# Side-chain changes in a nanobody designed against a STAS/SEC14 domain-containing protein

The target was a STAS/SEC14 domain-containing protein from Hyphomicrobiales.

Target sequence: MFEIVSTFGDNILAFRHRGPVTDSEFVAIADMVADLPRRGDVLLLLDWVGIKDWAFSAPGGDALLAWRRAAKTIRRIAIVHDPRLNRPAAWLGAVMRQEGVIVRSWRPQHAALAATWLQTDVS

Starting nanobody, numbered sequentially rather than by an antibody scheme: EVQLVESGGGLVQPGGSLTLSCAASGFTFSSRLDAWYRQAPGKKRELVAYIGSDGRTNYMKSVKGRFTISRDNAKNSVYLQMNSLRAEDTAVYYCAALIPARKRSYWGQGTLVTVSS

Modelled complex:
Amino acid sequence: MFEIVSTFGDNILAFRHRGPVTDSEFVAIADMVADLPRRGDVLLLLDWVGIKDWAFSAPGGDALLAWRRAAKTIRRIAIVHDPRLNRPAAWLGAVMRQEGVIVRSWRPQHAALAATWLQTDVS
Amino acid sequence: EVQLVESGGGLVQPGGSLTLSCAASGFTFSSRLDAWYRQAPGKKRELVAYIGSDGRTNYMKSVKGRFTISRDNAKNSVYLQMNSLRAEDTAVYYCAALIPARKRSYWGQGTLVTVSS
Repeated sequence: MFEIVSTFGDNILAFRHRGPVTDSEFVAIADMVADLPRRGDVLLLLDWVGIKDWAFSAPGGDALLAWRRAAKTIRRIAIVHDPRLNRPAAWLGAVMRQEGVIVRSWRPQHAALAATWLQTDVS
Repeated sequence: EVQLVESGGGLVQPGGSLTLSCAASGFTFSSRLDAWYRQAPGKKRELVAYIGSDGRTNYMKSVKGRFTISRDNAKNSVYLQMNSLRAEDTAVYYCAALIPARKRSYWGQGTLVTVSS
């Protein structure tokens, strides 16, 4: 499951996952972000630290289309995750960079640096 | 204050149907995602279905084709039509509203659905 959290600051849209993640939840975040009225302004933080399981087997076309649509609203993405999630992070990074979104992965101990980086327009 | 109140849970036979309702109060319609989650005994809470602000819907694999999420913006209410119910659908069902502008997720208290002979 996931929730929106405010712990990373007012200018950051942050989603925190707990326990198992499904493809539907991964797509749900993209659909929510794509619906936002601000184009190209969203600073997105994905907190994957609490993910227990993700049967990531290259998400289907639904996930690709959803995240490409969401890319129109996103300026930067920080993905906070441990190495177990390198594959889904790399997949999302590749998709979003192709759409011109700036993406960086961060280890869990560096979540505060990730939030700072999101708010720094030129780095 | 934002409140979500579920209703419509109960006991139903396998193959039966049930409609869950979620009445929201305390906020105006805005960019949001409305969702139904469920938690079966001894299981973790899982996303069942969601509907976005633009009306786009999605479903977990095991309920696709049997369940339908809808929203009535005038009544500020979200619905889950559950058809062809199975024993495995037995759970407490929770509605949720995820509101990016408030940086908050809101949850109802849940409604129990029991599918048994």

All structures and binding effects described here were predicted by computation, not measured in a laboratory.

(1) The change p.Ser105Asp pushed predicted binding sharply downward. In the binder's CDR3 loop, Ser105 had rested against target Glu3 and hydrogen-bonded to the backbone of Ile4. The mutant could not be placed reliably, perhaps because it lost that bond and brought two acids together.

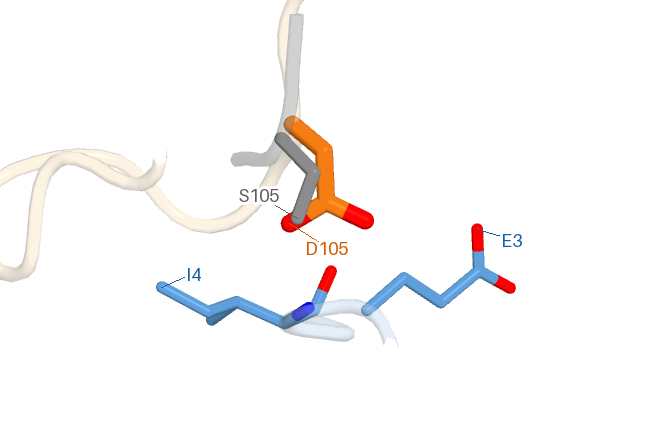
The p.Ser105Asp change laid onto the earlier pose, with the old side chain gray, the new one orange, and target Glu3 and Ile4 blue. Throughout, dashed lines are the polar contacts of just the one model drawn; the text follows the consensus of the predictions, so the two can differ.

(2) In terms of predicted binding, p.Lys103Ser + p.Arg104Pro made the binder far inferior to the starting design. Binder Lys103 had hydrogen-bonded to the backbone of target Asp10, while Arg104 only grazed target Ile4. No dependable complex emerged, and either the missing lysine or a proline-constrained CDR3 could have been responsible.

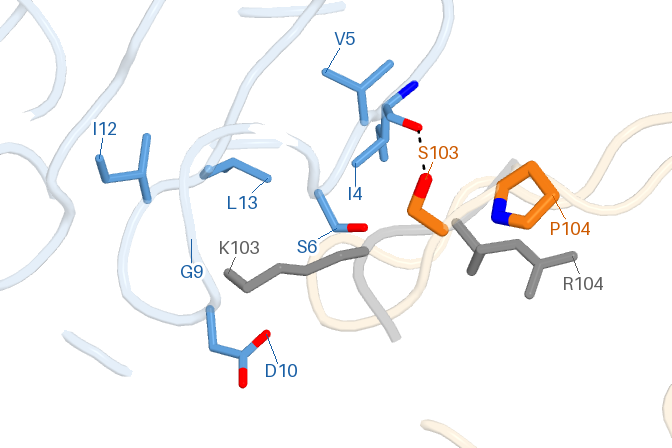
The p.Lys103Ser + p.Arg104Pro changes near target Ile4, Ser6 and Asp10.

(3) In mutant p.Ser105Arg, modelled binding was greatly diminished. Although arginine could in principle pair with target Glu3, the binding position became uncertain, suggesting that serine's size and hydrogen bond mattered more than charge.

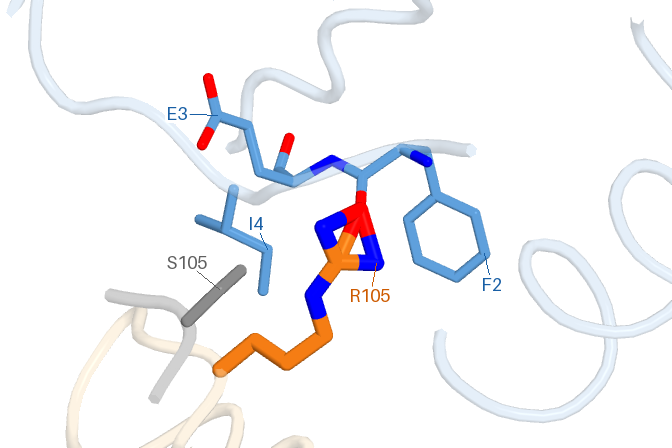
The p.Ser105Arg change beside target Phe2, Glu3 and Ile4.

(4) Compared with the starting design, p.Ser31Phe + p.Tyr50Phe was computed to be far worse. It removed the hydroxyls through which binder Ser31 (CDR1) had bonded to the backbone of target Asp35, and binder Tyr50 (CDR2) to target Asp31. No reliable pose was found, and the two effects could not be separated.

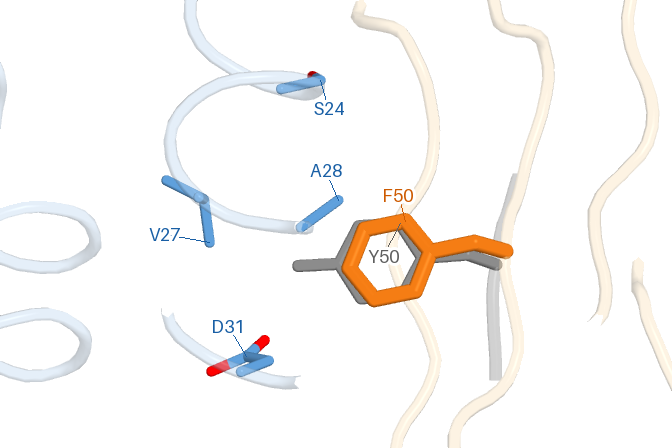
The p.Tyr50Phe change with target Val27, Ala28 and Asp31.

(5) The p.Ser105His variant showed reduced binding in the prediction. Histidine lay against target Phe2, Glu3 and Ile4 but lacked serine's backbone bond. Binder Trp107 reached target Met1, whereas binder Pro100 and Lys103 lost their packing against target Leu13 and Asp10, as though the ring had displaced CDR3.

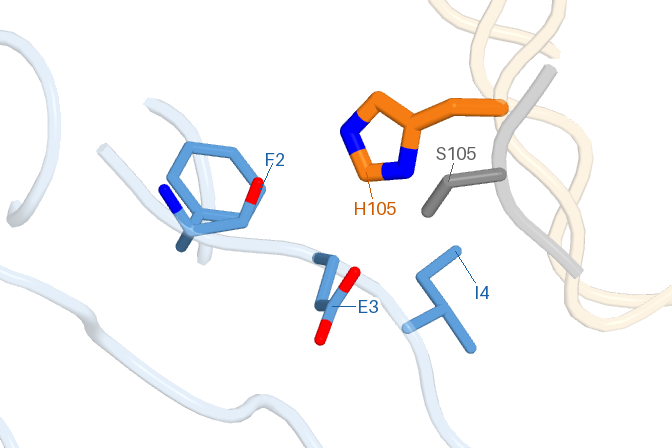
The p.Ser105His change beside target Phe2, Glu3 and Ile4.

(6) Essentially, p.Leu33Phe + p.Tyr59Leu moved predicted binding neither way and was not kept. In CDR1, Leu33 had touched target Ala28 and Met32, whereas phenylalanine met Asp31, Met32 and Asp35. Binder position 59 gave up a marginal contact with target Ser24. Binder Trp107 gained target Met1, but losses, including the salt bridge from binder Asp54 to target Arg69, may have offset the gains.

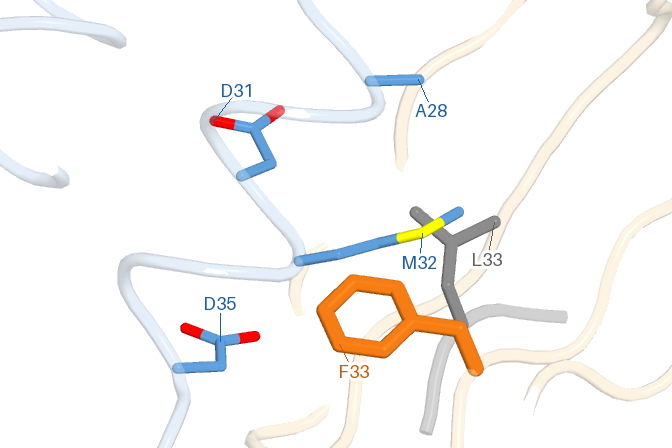
The p.Leu33Phe change with target Ala28, Asp31, Met32 and Asp35.

(7) For binding the target, p.Leu33Asp was expected to make the binder far inferior to the starting design. No trustworthy pose remained, probably because a charge was poorly tolerated where leucine had covered the nonpolar Ala28 and Met32 of the target helix.

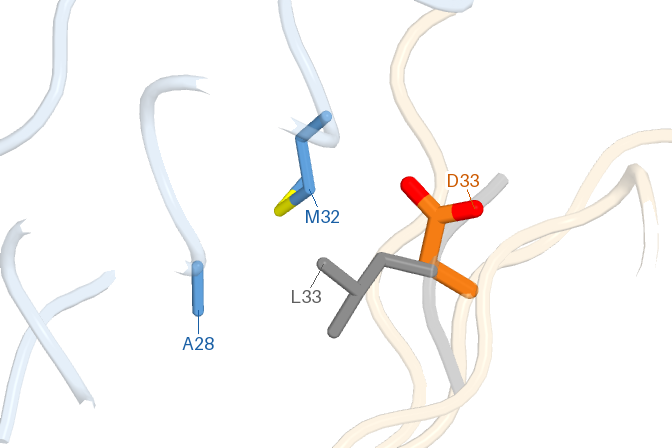
The p.Leu33Asp change with target Ala28 and Met32.

(8) In mutant p.Ser105Tyr, computed binding was severely diminished. The complex could not be modelled with confidence. Tyrosine retained a hydroxyl, but presumably held it too far out to replace serine's bond to target Ile4.

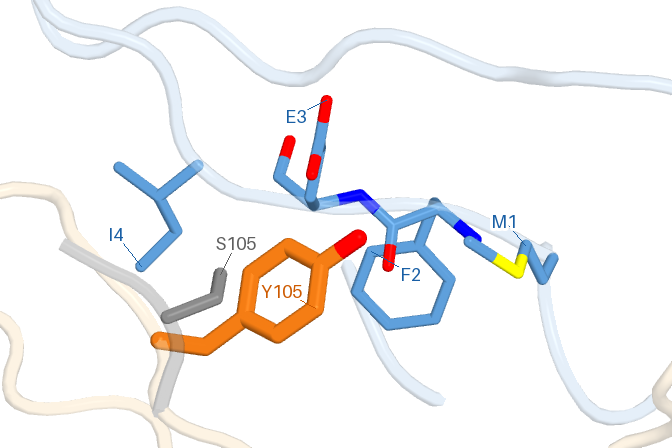
The p.Ser105Tyr change laid onto the earlier pose, with target Met1 through Ile4.

(9) Against the starting design, p.Ser31Tyr + p.Pro100Ala was predicted to be about equivalent and was not kept. Binder position 31 traded its bond to target Asp35 for packing against Leu36 and Pro37. In CDR3, Pro100 had nestled among target Ile4, Leu13, Met32 and Leu36, a patch that alanine scarcely reached. A gain at one site may have balanced a loss at the other.

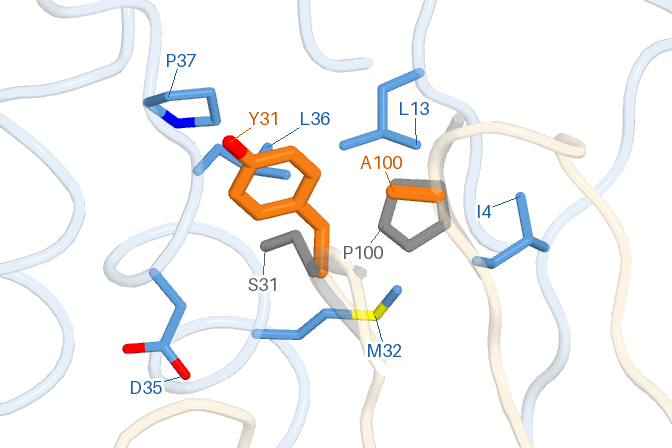
The p.Ser31Tyr + p.Pro100Ala changes with target Ile4, Met32, Leu36 and Pro37.

(10) The p.Ser31Arg + p.Tyr50Phe variant showed reduced modelled binding. Binder Arg31 preserved the bond to the backbone of target Asp35, but Phe50 lost tyrosine's hold on target Asp31 and retained only Ala28. The missing hydroxyl was a plausible cause, although neither change was tested alone.

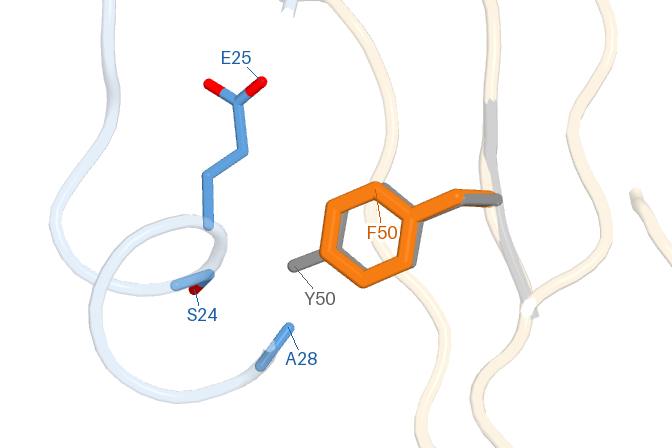
The p.Tyr50Phe change, with the old binder laid onto the new pose, near target Ser24, Glu25 and Ala28.

(11) Together, p.Ser31Arg + p.Ser53Gly pushed predicted binding upward, and both were carried forward in the best design so far. Binder Arg31 kept the bond to target Asp35 and also leaned on Pro37. In CDR2, Gly53 only brushed target Asp35, where Ser53 had packed and made a backbone hydrogen bond. Binder Asn58 gained a bond to target Ser24 and binder Trp107 met target Met1, while binder Asp54 lost its salt bridge. Neither change could be credited alone.

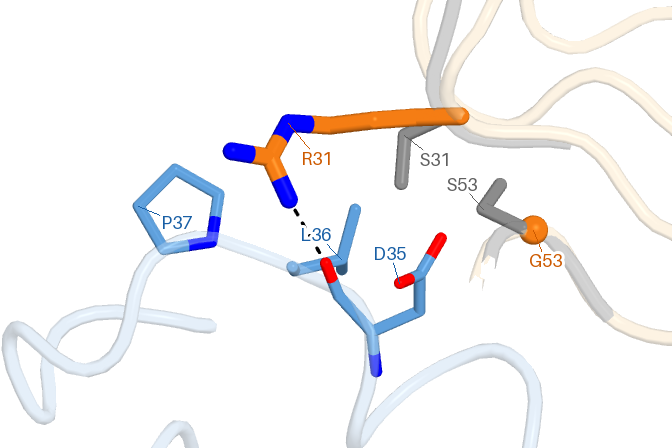
The p.Ser31Arg + p.Ser53Gly changes with target Asp35, Leu36 and Pro37.

(12) In terms of expected binding, p.Ser105Asp made the binder far inferior to the new best design so far. Serine had still bonded to the backbone of target Ile4, and aspartate again left no credible pose, suggesting that this bond remained important.

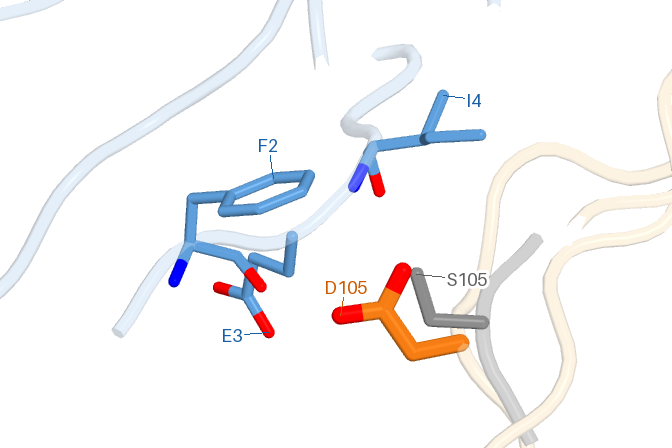
The p.Ser105Asp change laid onto the earlier pose, with target Phe2, Glu3 and Ile4.

(13) In mutant p.Arg31Tyr + p.Ser105Asp, predicted binding was diminished. Binder Tyr31 stayed against target Pro37 and binder Asp105 skimmed target Glu3 and Ile4, but both positions lost their bonds to the target backbone. The setback was smaller than with aspartate alone, so tyrosine may have compensated in part, possibly through a new bond from the backbone of binder Gly53 to target Asp35.

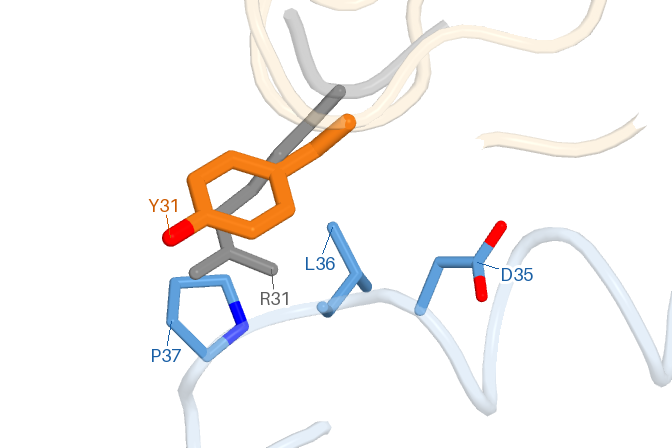
The p.Arg31Tyr change with target Asp35, Leu36 and Pro37.

(14) Relative to the best design so far, p.Ser105Arg was computed to be far worse. The binder again lacked a convincing position, consistent with a long side chain fitting poorly where serine had bonded to target Ile4.

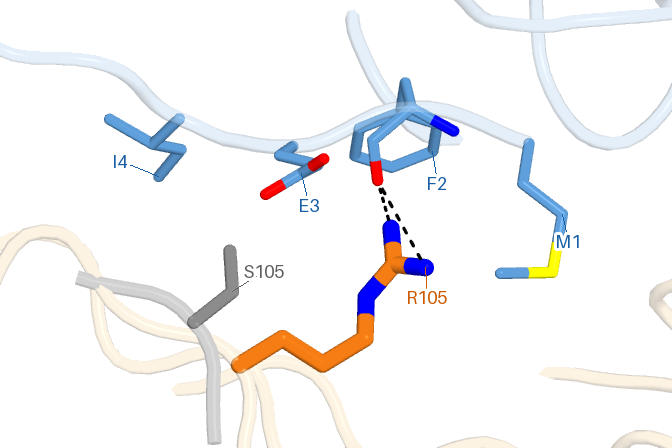
The p.Ser105Arg change beside target Met1 through Ile4.

(15) The p.Pro100His variant showed greatly reduced predicted binding. Histidine kept proline's contacts with target Leu13 and Leu36 but lost Ile4 and Met32. Binder Asn58 also released target Ser24, although binder Asp54 regained its salt bridge. The larger, more polar ring probably suited this hydrophobic patch poorly.

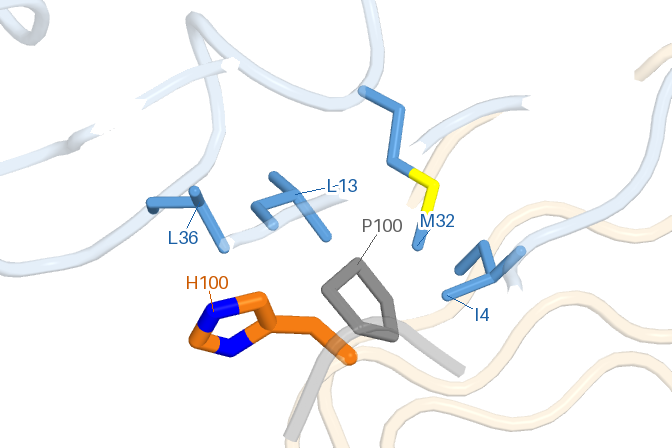
The p.Pro100His change among target Ile4, Leu13, Met32 and Leu36.

(16) The change p.Ser105Lys drove modelled binding steeply downward. Lysine bonded to the target backbone at Phe2 instead of Ile4. Binder Pro100 came away from target Ile4 and Leu13, and binder Arg31 from target Pro37, suggesting that the longer side chain disturbed packing elsewhere.

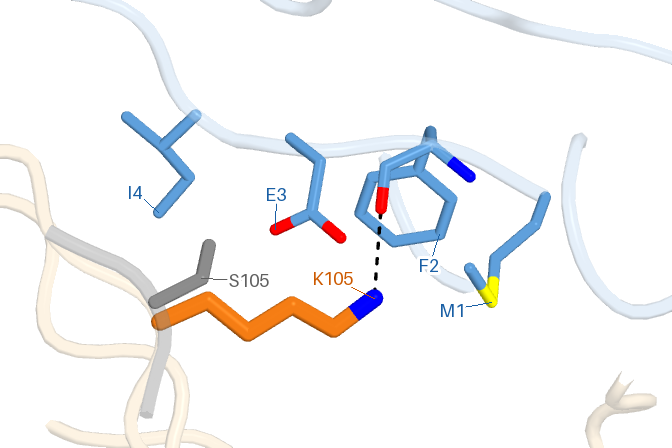
The p.Ser105Lys change beside target Met1 through Ile4.

(17) In predicted binding, p.Pro100Leu + p.Arg104Trp left the binder far inferior to the best design so far. Proline had occupied the target's hydrophobic patch, while arginine had hardly touched target Ile4. Added bulk or an altered loop shape might have been responsible, but no reliable complex was available to tell.

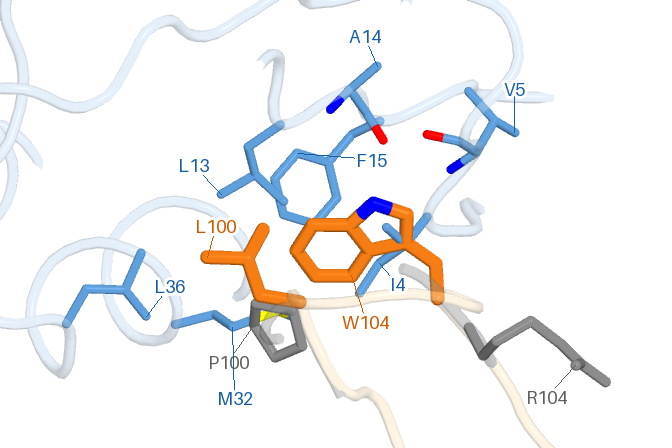
The p.Pro100Leu + p.Arg104Trp changes laid onto the earlier pose, with target Ile4, Leu13, Met32 and Leu36.

(18) In mutant p.Arg31Asp + p.Ser105Arg, computed binding was greatly diminished. Both replaced residues had bonded to the target backbone, and the new pose was uncertain. Binder Asp31 might have repelled target Asp35, but p.Ser105Arg had already caused a large setback alone.

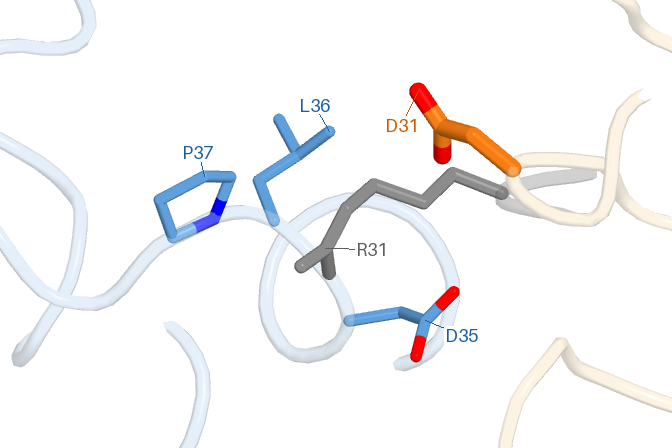
The p.Arg31Asp change laid onto the earlier pose, with target Asp35, Leu36 and Pro37.

(19) Compared with the best design so far, p.Leu98Phe was predicted to be better and was kept. In CDR3, phenylalanine touched the same target residues as leucine had: Phe2, Ile4 and Met32. Its broader ring presumably filled the space between strand and helix more fully. Binder Tyr37 also gained a hydrogen bond to target Glu25.

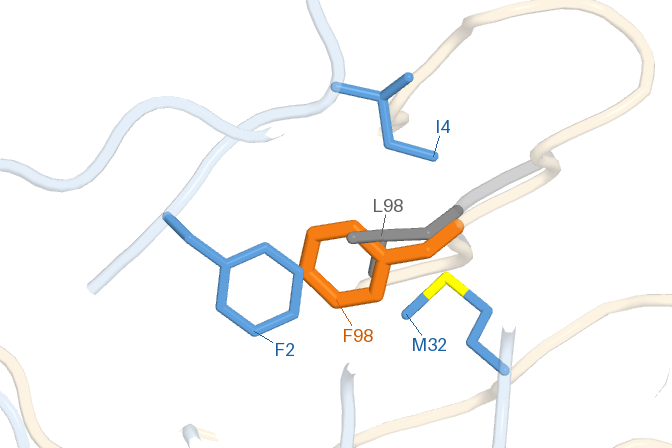
The p.Leu98Phe change among target Phe2, Ile4 and Met32.

The best design overall carried p.Ser31Arg + p.Ser53Gly + p.Leu98Phe. It was predicted to bind far better than the starting nanobody, and its interface was modelled with confidence.

Final sequence: EVQLVESGGGLVQPGGSLTLSCAASGFTFSRRLDAWYRQAPGKKRELVAYIGGDGRTNYMKSVKGRFTISRDNAKNSVYLQMNSLRAEDTAVYYCAAFIPARKRSYWGQGTLVTVSS

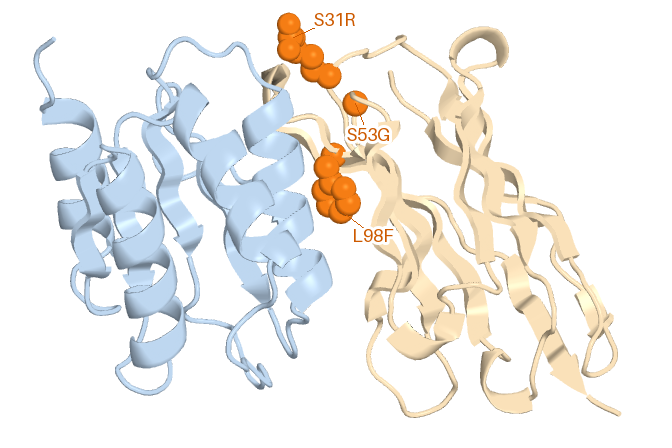
The whole final complex, with the target pale blue, the binder pale orange and the side chains that differ from the start as orange spheres.

The predictions favored a nonpolar CDR3 surface against target Phe2, Ile4, Leu13 and Met32, with phenylalanine at binder position 98 and a compact residue, such as proline, at 100. They also favored serine at 105, bonded to the backbone of target Ile4, since every mutant that replaced it fared worse. Along the target helix, the preferred binder had a hydrophobic residue at 33 and tyrosine at 50, bonded to target Asp31. Binder Arg31, reaching target Asp35 and Pro37, was favored in combination with Gly53. Binder Lys103 held the backbone of target Asp10, while framework residues covered target Met1, Pro20, Ser24 and Glu25.

The predictions argued against larger or charged side chains at binder position 105, aspartate at 33 and histidine at 100. Removing the hydroxyl of binder Tyr50 or altering positions 103 and 104 also appeared unfavorable, although that evidence came only from paired changes.